# Nanobody mutations at the interface with a cupin type-2 domain-containing protein

The target was a cupin type-2 domain-containing protein.

Target sequence: MPLLNLADLADSLTATWKSRVLGEAGDCNIKVLKMDGQSSPAETHDYNEALIVISGALRLSVQGEEIAVAAGEMYLAPAGVPHAVAAGSHGVLVIVDPVGS

Starting nanobody, numbered sequentially along the chain: EVQLVESGGGLVQPGGSLRLSCAASGFTFDDGDRIHWVRRAPGKGEELVARILVVGGFTYYADSVKGRFTISADISKNTAYLQMNSLRVEDTAVYYCARVSGVYDIGTGRPTAVHWGQGTLVTVSS

A model of the two together, with the target as the first chain:
């Protein structure tokens, strides 16, 4: 059944900061993950990536600026721009990124 | 132990058909997994032939095989398939299946597991 409950799917995950592929749209993955307060090193991609907050907040560090992405908001991470997860995130995140190699 | 075992390769004439199987043991395919068929021909590197996301049946095919090859997966049998029709001499290769976990590590951006089979030889010759 293509109707998916993102909160329930996130609750079924055994780890934070590991995304699960839910499906595809065009050449993109649609993934869900659950967040916790840990931080991560900056990463940079050669593609655009959408970070969509379903519940809670995603805290990002982008070029020295901290950004809080609240429920109902999305951060479009541009290709070539480093971004890191800052401490203090929580909740459920959906990621849309290319089905890569 | 975790294994993928390909079968169904062999010698076939141009225009013929083969069905490759890829059976998993020591683990089970999950809804979020992808199964890839990759081939390596003499004098060529690896080519992604077909890929399927198990949930929803979303597929990709290389242009060289579109309309001739069909990928499928049967979770209940823990097996994936590649139906190869209208075979051509240039389809001659060792065909490998791979299982790519649908769970990704956010820090690396990579799947948490990738498993490869040993390969099965397909020879298309008159």
């Amino acid at each position: 059944m293509p109707l998916l409950n993102l909160a329930d799917l996130a609750d079924s995950l055994t780890a934070t900061w590991k995304s699960r592929v839910l499906g595809e749209a065009g050449d993109c993955n649609i993934k869900v993950l659950k967040m916790d307060g840990q931080s991560s090193p900056a990463e940079t991609h050669d593609y655009n990536e959408a970070l969509i907050v379903i519940s809670g907040a995603l805290r990002l560090s982008v070029q020295g600026e901290e950004i809080a992405v609240a429920a109902g908001e999305m951060y479009l991470a541009p290709a070539g721009v480093p971004h890191a997860v800052a401490a203090g995130s929580h909740g459920v995140l959906v990621i849309v990124d290319p089905v890569g190699s | 132990e975790v294994q993928l075992v390909e079968s169904g390769g062999g010698l076939v004439q141009p225009g013929g058909s083969l069905r490759l199987s890829c059976a998993a043991s020591g683990f089970t395919f999950d809804d979020g997994d992808r199964i890839h068929w990759v081939r390596r021909a003499p004098g060529k590197g690896e080519e992604l032939v077909a890929r399927i996301l198990v949930v929803g049946g979303f597929t990709y095919y290389a242009d060289s095989v579109k309309g001739r090859f069909t990928i499928s997966a049967d979770i209940s049998k823990n097996t994936a398939y590649l139906q190869m029709n209208s075979l051509r001499v240039e389809d001659t290769a060792v065909y490998y299946c791979a299982r790519v976990s649908g769970v990704y590590d956010i820090g690396t951006g990579r799947p948490t597991a990738v498993h490869w089979g040993q390969g099965t030889l397909v020879t298309v010759s008159s």

All structures and effects on binding were computed predictions, not measurements.

## Thr112→Gln

The binder's Thr112, in CDR3, grazed target Lys18 and was replaced by glutamine. Of the two, the starting design and this mutant, the better predicted binder was by far the starting design, which remained the incumbent, or best design so far. The mutant could not be placed reliably on the target. So faint an original contact did not explain so large a loss.

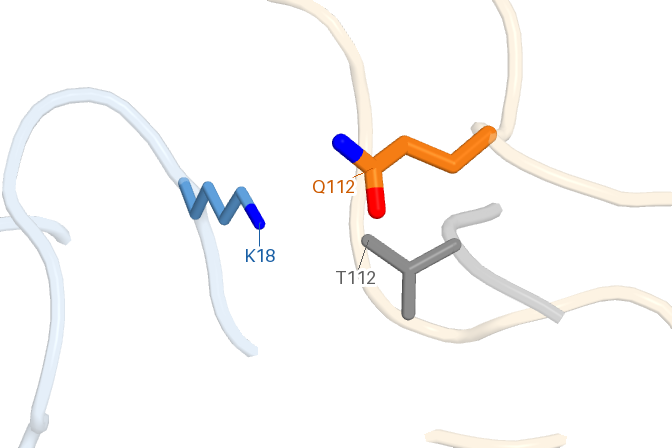
Thr112→Gln beside target Lys18, with the old side chain gray, the new one orange and the target's residues blue. In every panel, a dashed line is a polar contact in that particular model; the discussion ignores those that don't recur across predictions.

## Gly102→Ser

Serine replaced the binder's Gly102, a CDR3 residue whose backbone hydrogen-bonded to that of target Val21. The mutation was expected to weaken binding greatly, and the incumbent stayed. No dependable bound structure emerged. Backbone pairing brings two chains close together, so even a small side chain may have been hard to accommodate.

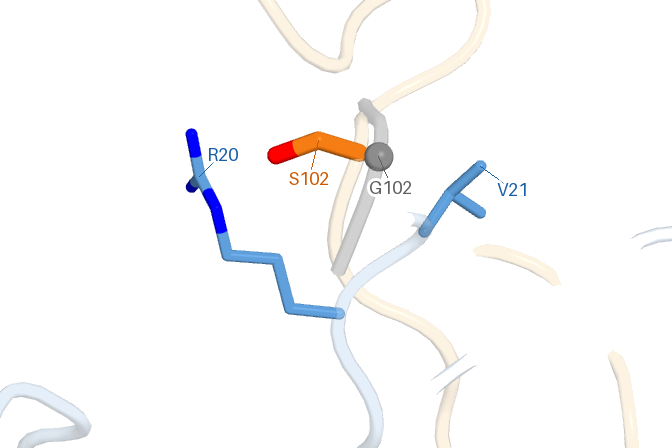
Gly102→Ser with target Arg20 and Val21.

## Gly102→Trp/Tyr104→Leu

This mutant changed two CDR3 residues that paired with a target strand. Binder Gly102 bonded to target Val21, while binder Tyr104 bonded to the backbone of target Ser19 and lay against Val21 and Lys31. The computed outcome for engagement of the target was a large loss, with no trustworthy pose. The strand pairing was plausibly disrupted, although the two mutations' shares could not be separated.

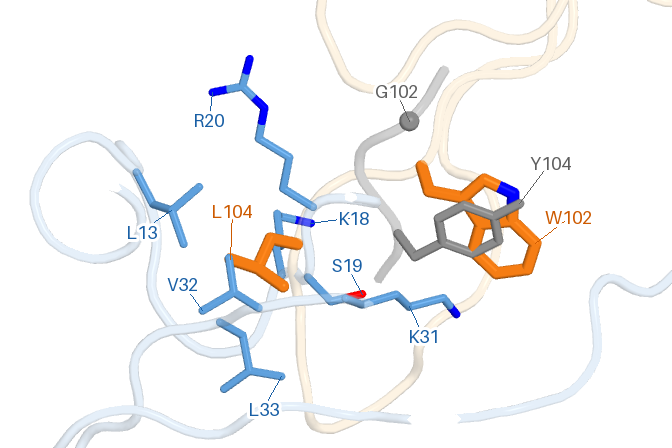
Gly102→Trp/Tyr104→Leu superimposed on the incumbent's pose, with target residues including Ser19, Arg20 and Lys31.

## Thr112→Tyr

Binder Thr112, at the fringe of target Lys18, was next changed to tyrosine. Following this mutation, the nanobody was predicted to bind much more weakly, and its position on the target became uncertain. Glutamine and tyrosine are both larger than threonine and lack its β-branch, so crowding or an altered loop shape may have been responsible.

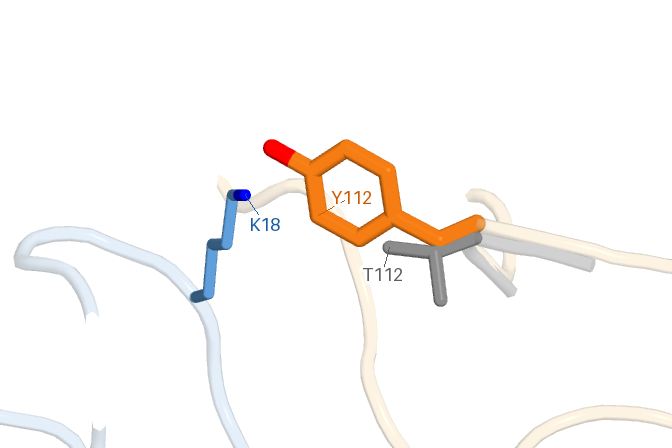
Thr112→Tyr with target Lys18.

## Tyr104→Trp

Tryptophan replaced binder Tyr104, which paired with target Ser19 and rested on Val21 and Lys31. The computed verdict was sharply reduced binding, without a well-defined complex. An aromatic ring alone was apparently insufficient: the broader indole may not have fitted the surface that accepted tyrosine.

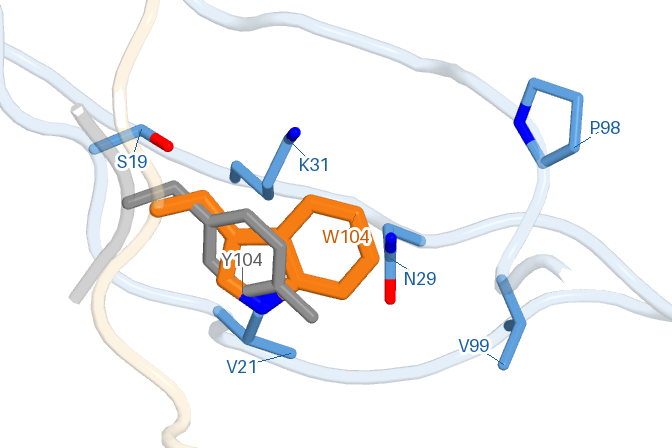
Tyr104→Trp among target residues including Ser19, Val21 and Lys31.

## Arg34→Glu/Gly107→Leu

In the binder's CDR1, Arg34 formed a salt bridge with target Glu24, hydrogen-bonded to Asn29 and lay against Val99. Binder Gly107, in CDR3, only brushed target Glu43. The double mutant was predicted to be far looser than the incumbent and had no reliable placement. Reversing the charge beside Glu24 probably turned attraction into repulsion, though leucine may also have strained CDR3.

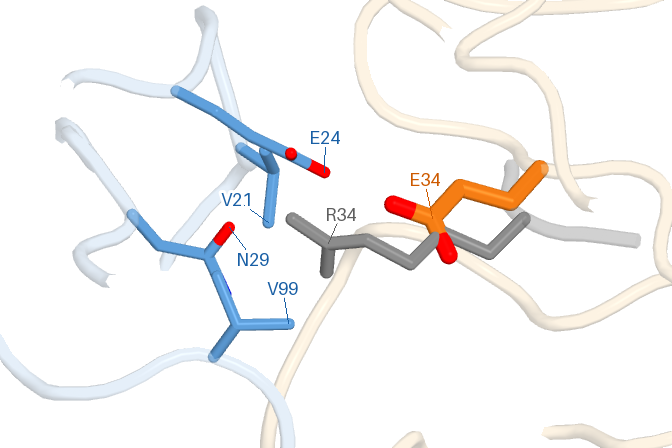
Arg34→Glu with target Val21, Glu24, Asn29 and Val99.

## Leu53→Tyr

Binder Leu53, in CDR2, sat against target Val21 and Gly23 and was exchanged for tyrosine. Between incumbent and mutant, the predictions strongly preferred the incumbent. The mutant's contacts could not be established. Because Gly23 has no side chain, leucine lay close to the target's backbone, where a long, rigid ring may have lacked room.

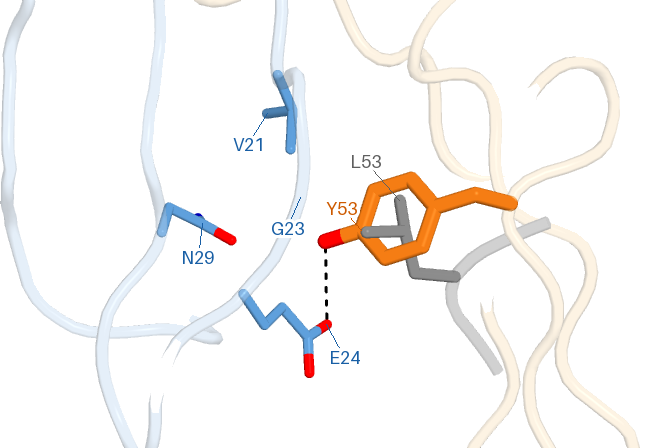
Leu53→Tyr with target Val21, Gly23, Glu24 and Asn29.

## Phe58→Ser

Serine replaced binder Phe58, a CDR2 residue that leaned on target Glu24. The mutation was expected to improve binding, and the mutant became the incumbent. Ser58 scarcely reached Glu24, and binder Val103 lost its packing against target Lys18. These diminished contacts did not explain the gain, although withdrawing a hydrophobic ring may have left the Glu24 carboxylate better solvated.

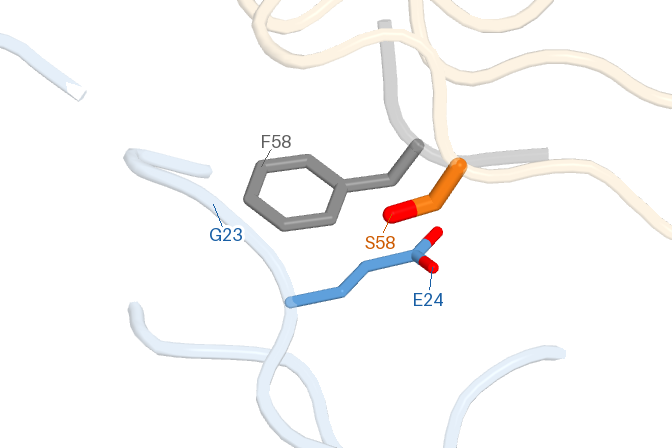
Phe58→Ser with target Gly23 and Glu24.

## Gly32→Ala

Binder Gly32, in CDR1, made only glancing contact with target Val21 and was changed to alanine. The predicted effect on engagement was an improvement, and Ala32 was carried forward alongside Ser58. Alanine packed against target Arg20 and Val21. Contacts seen in the starting design were also regained: binder Asp30 bridged to Arg20, and binder Leu53 met Val21. The added methyl group probably filled a small gap and steadied its neighbors.

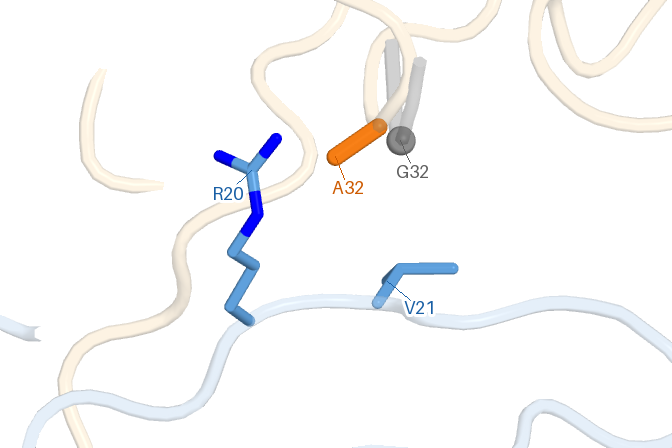
Gly32→Ala with target Arg20 and Val21.

## Asp105→Tyr

Tyrosine replaced binder Asp105, the CDR3 partner of target Lys18 in a salt bridge. After this mutation, the modelled binding was much weaker, and the incumbent kept its aspartate. No credible pose was obtained. In this particular background, the ring presumably did not make up for the lost charge pair.

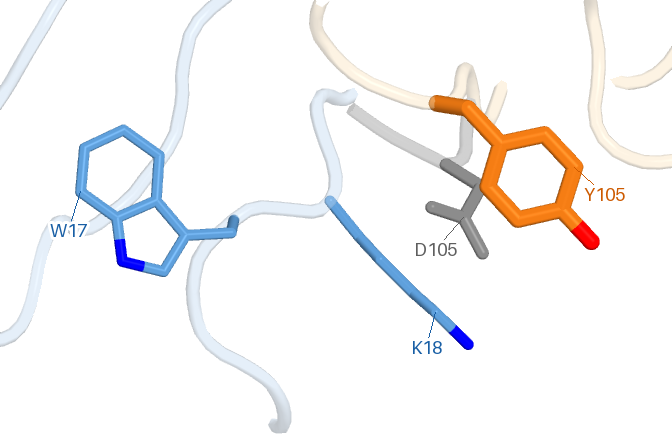
Asp105→Tyr with target Trp17 and Lys18.

## Asp30→Glu/Arg51→Lys

Binder Asp30, in CDR1, formed a salt bridge with target Arg20, while binder Arg51, in CDR2, lightly touched target Val99. The predicted verdict on exchanging both was greatly reduced binding, with the complex left unresolved. Since both charges were preserved, side-chain length or shape probably mattered at one or both positions.

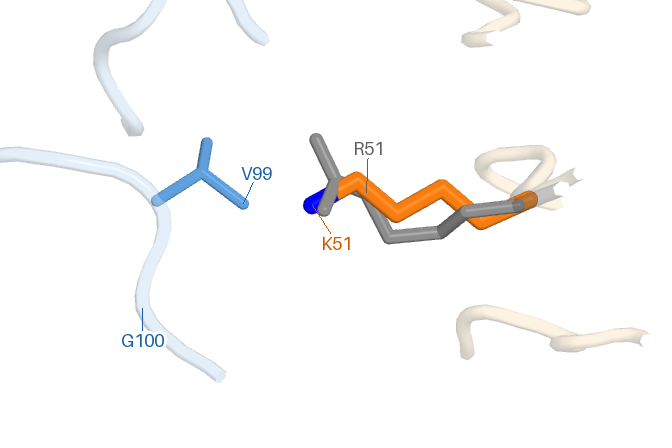
Arg51→Lys with target Val99 and Gly100.

## Gly102→Tyr

Binder Gly102, still paired with the backbone of target Val21, was mutated to tyrosine. The prediction flagged this mutant as probably far looser than the incumbent. It adopted no convincing orientation. Taken with the serine result, this suggested that the position needed either glycine's minimal size or its backbone freedom.

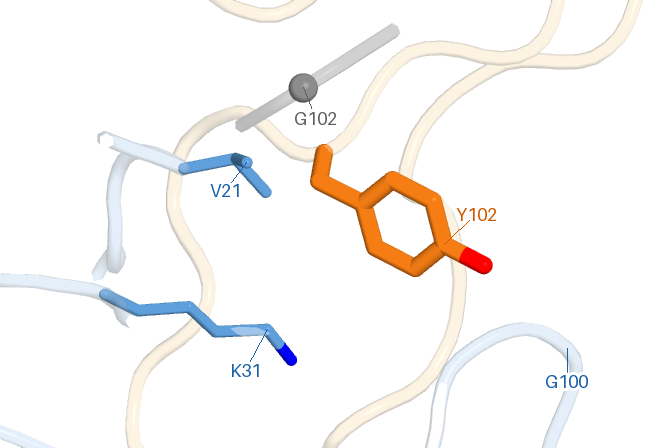
Gly102→Tyr superimposed on the incumbent's pose, with target Val21, Lys31 and Gly100.

## Asp31→Trp/Val103→Ser

Binder Asp31, in CDR1, skimmed target Arg20, and binder Val103, in CDR3, again rested on target Lys18 in this incumbent. Of the incumbent and the double mutant, the incumbent was by a wide margin the better predicted binder. No new contacts could be assigned. Added bulk near Arg20 or lost nonpolar packing at position 103 could each have contributed.

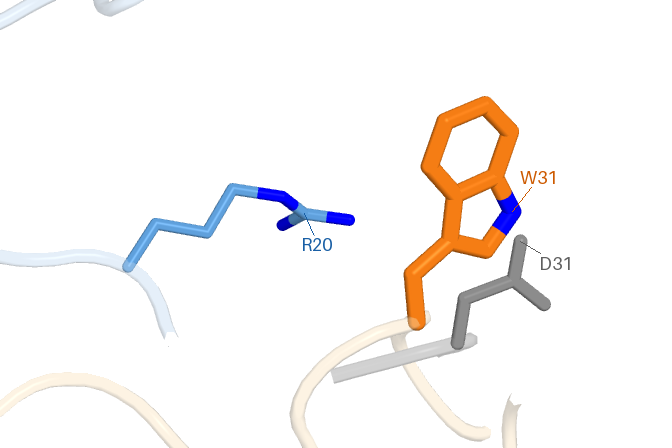
Asp31→Trp superimposed on the incumbent's pose, with target Arg20.

## Tyr104→Val

Valine replaced binder Tyr104, which bonded to the backbone of target Ser19 and covered Val21 and Lys31. This was expected to weaken binding severely, and no reliable complex was found. Valine suits strands but was probably too short to cover the same surface. With tryptophan also disfavored, the site appeared to select for tyrosine's particular shape.

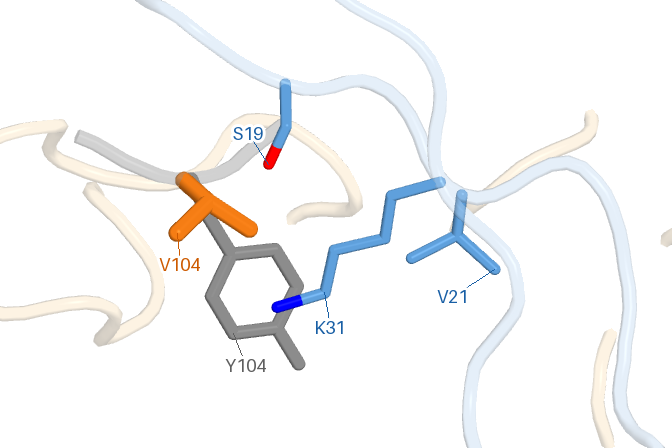
Tyr104→Val superimposed on the incumbent's pose, with target Ser19, Val21 and Lys31.

## Arg51→Ile/Tyr104→Leu

Aliphatic residues replaced binder Arg51, marginally in contact with target Val99, and binder Tyr104, which engaged target Ser19, Val21 and Lys31. The modelled outcome was a large loss of engagement, and the pose was uncertain. Removing the tyrosine ring was a likely cause, given the other mutants at that position, but an effect of Ile51 could not be excluded.

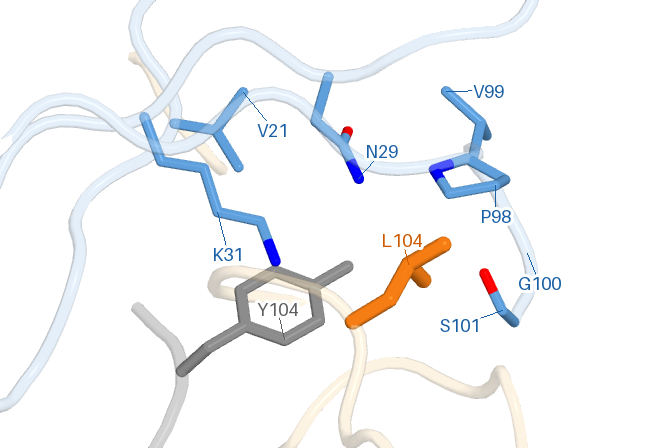
Tyr104→Leu superimposed on the incumbent's pose, with target residues including Val21, Lys31 and Val99.

## Ala32→Val

Binder Ala32, nestled against target Arg20 and Val21, was enlarged to valine. Following the mutation, the nanobody was predicted to bind far more weakly, so alanine was retained. The mutant could not be positioned with confidence. The series of glycine, alanine and valine suggested a space that held a methyl group but not a branched side chain.

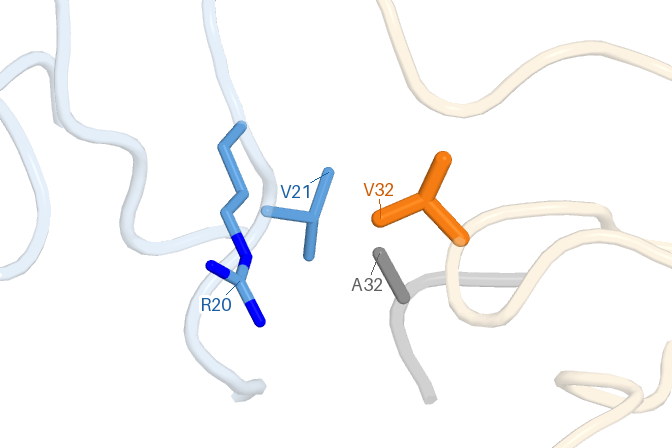
Ala32→Val with target Arg20 and Val21.

## Val103→Tyr/Ile106→Phe

Two residues of the binder's CDR3 became aromatic. Val103 had lain against target Lys18, while Ile106 had paired with the backbone of target Trp17 and contacted Trp17 and Leu33. The computed verdict was improved binding, and both mutations entered the incumbent.

Tyr103 hydrogen-bonded to target Arg20 and packed against it. Phe106 preserved the isoleucine's contacts and also reached target Leu51, Val85 and Ile95, which suggested fuller occupation of a hydrophobic pocket. Neither mutation was tested alone, so the gain belonged to the pair.

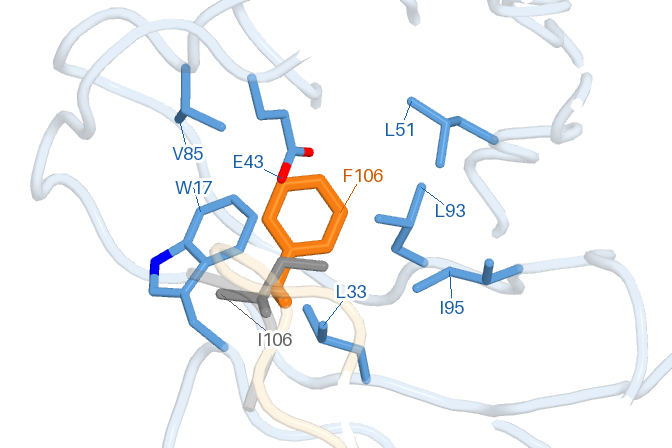
Ile106→Phe among target residues including Trp17, Leu33, Leu51, Val85 and Ile95.

## Asp31→Gly/Asp105→Tyr

This mutant replaced two binder aspartates that formed salt bridges in the incumbent, Asp31 with target Arg20 and Asp105 with target Lys18. It was flagged by the prediction as probably tighter and became the incumbent.

Gly31 hardly contacted Arg20, whereas Tyr105 lay against Lys18, whose long aliphatic stem can support a ring. New hydrogen bonds involving backbone atoms joined binder Tyr104 to target Ser19 and binder Gly107 to target His45. Asp105→Tyr had been strongly disfavored on its own, so its acceptance here probably depended on Gly31, on the flanking Tyr103 and Phe106, or on both.

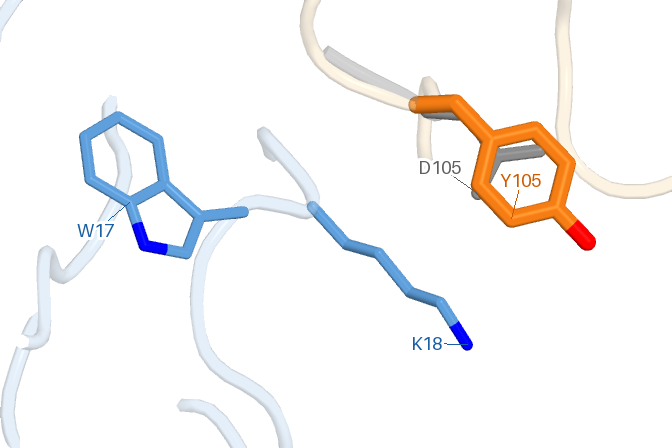
Asp105→Tyr with target Trp17 and Lys18.

## Gly102→Glu

Glutamate replaced binder Gly102, which had kept its backbone hydrogen bond to target Val21 in the remodelled CDR3. Of the two designs, the incumbent was much the better predicted binder. The mutant had no dependable pose. Small, aromatic and acidic replacements had all fared alike, pointing to a steric or conformational need for glycine.

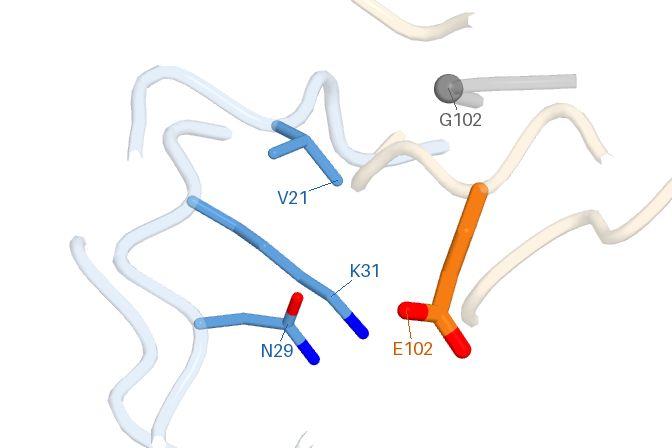
Gly102→Glu superimposed on the incumbent's pose, with target Val21, Asn29 and Lys31.

## The final design and the target's preferences

The best design carried Asp31→Gly/Gly32→Ala/Phe58→Ser/Val103→Tyr/Asp105→Tyr/Ile106→Phe. It was predicted to bind far better than the starting nanobody, and its interface was modelled with confidence.

Final sequence: EVQLVESGGGLVQPGGSLRLSCAASGFTFDGADRIHWVRRAPGKGEELVARILVVGGSTYYADSVKGRFTISADISKNTAYLQMNSLRVEDTAVYYCARVSGYYYFGTGRPTAVHWGQGTLVTVSS

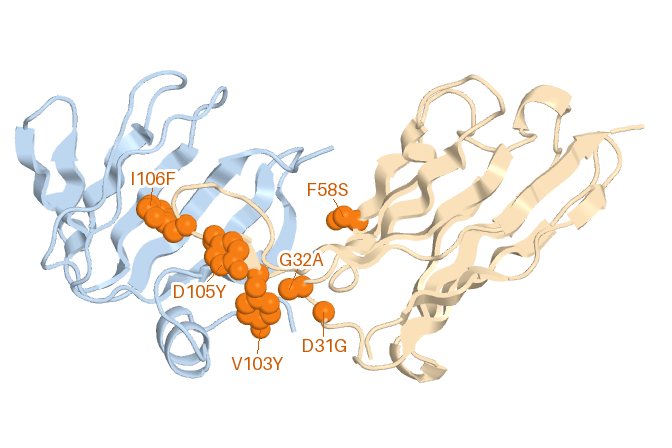
The whole final complex, with the target pale blue, the binder pale orange and side chains that differ from the start as orange spheres.

The predictions favored a CDR3 whose backbone paired with target Val21, Ser19 and Trp17 through binder positions 102, 104 and 106, respectively. They preferred glycine at 102 and tyrosine at 104 over every alternative tried. Phenylalanine at 106, reaching into the target's hydrophobic pocket, was favored together with tyrosine at 103 against target Arg20. Tyrosine at 105 was favored only in that background and alongside glycine at 31.

Around this core, the preferred binder had alanine at 32, leucine at 53, a small polar serine at 58 and threonine at 112, which in the final model rested on target Lys18. It also retained Asp30 opposite target Arg20 and Arg34 opposite target Glu24, although neither charge pair was tested in isolation.

The predictions argued against any side chain at binder position 102, a resized one at 104, branching at 32 and extra bulk at 53 or 112. Charge reversal at 34 and replacement of Arg51 were also suspect, on the weaker evidence of double mutants.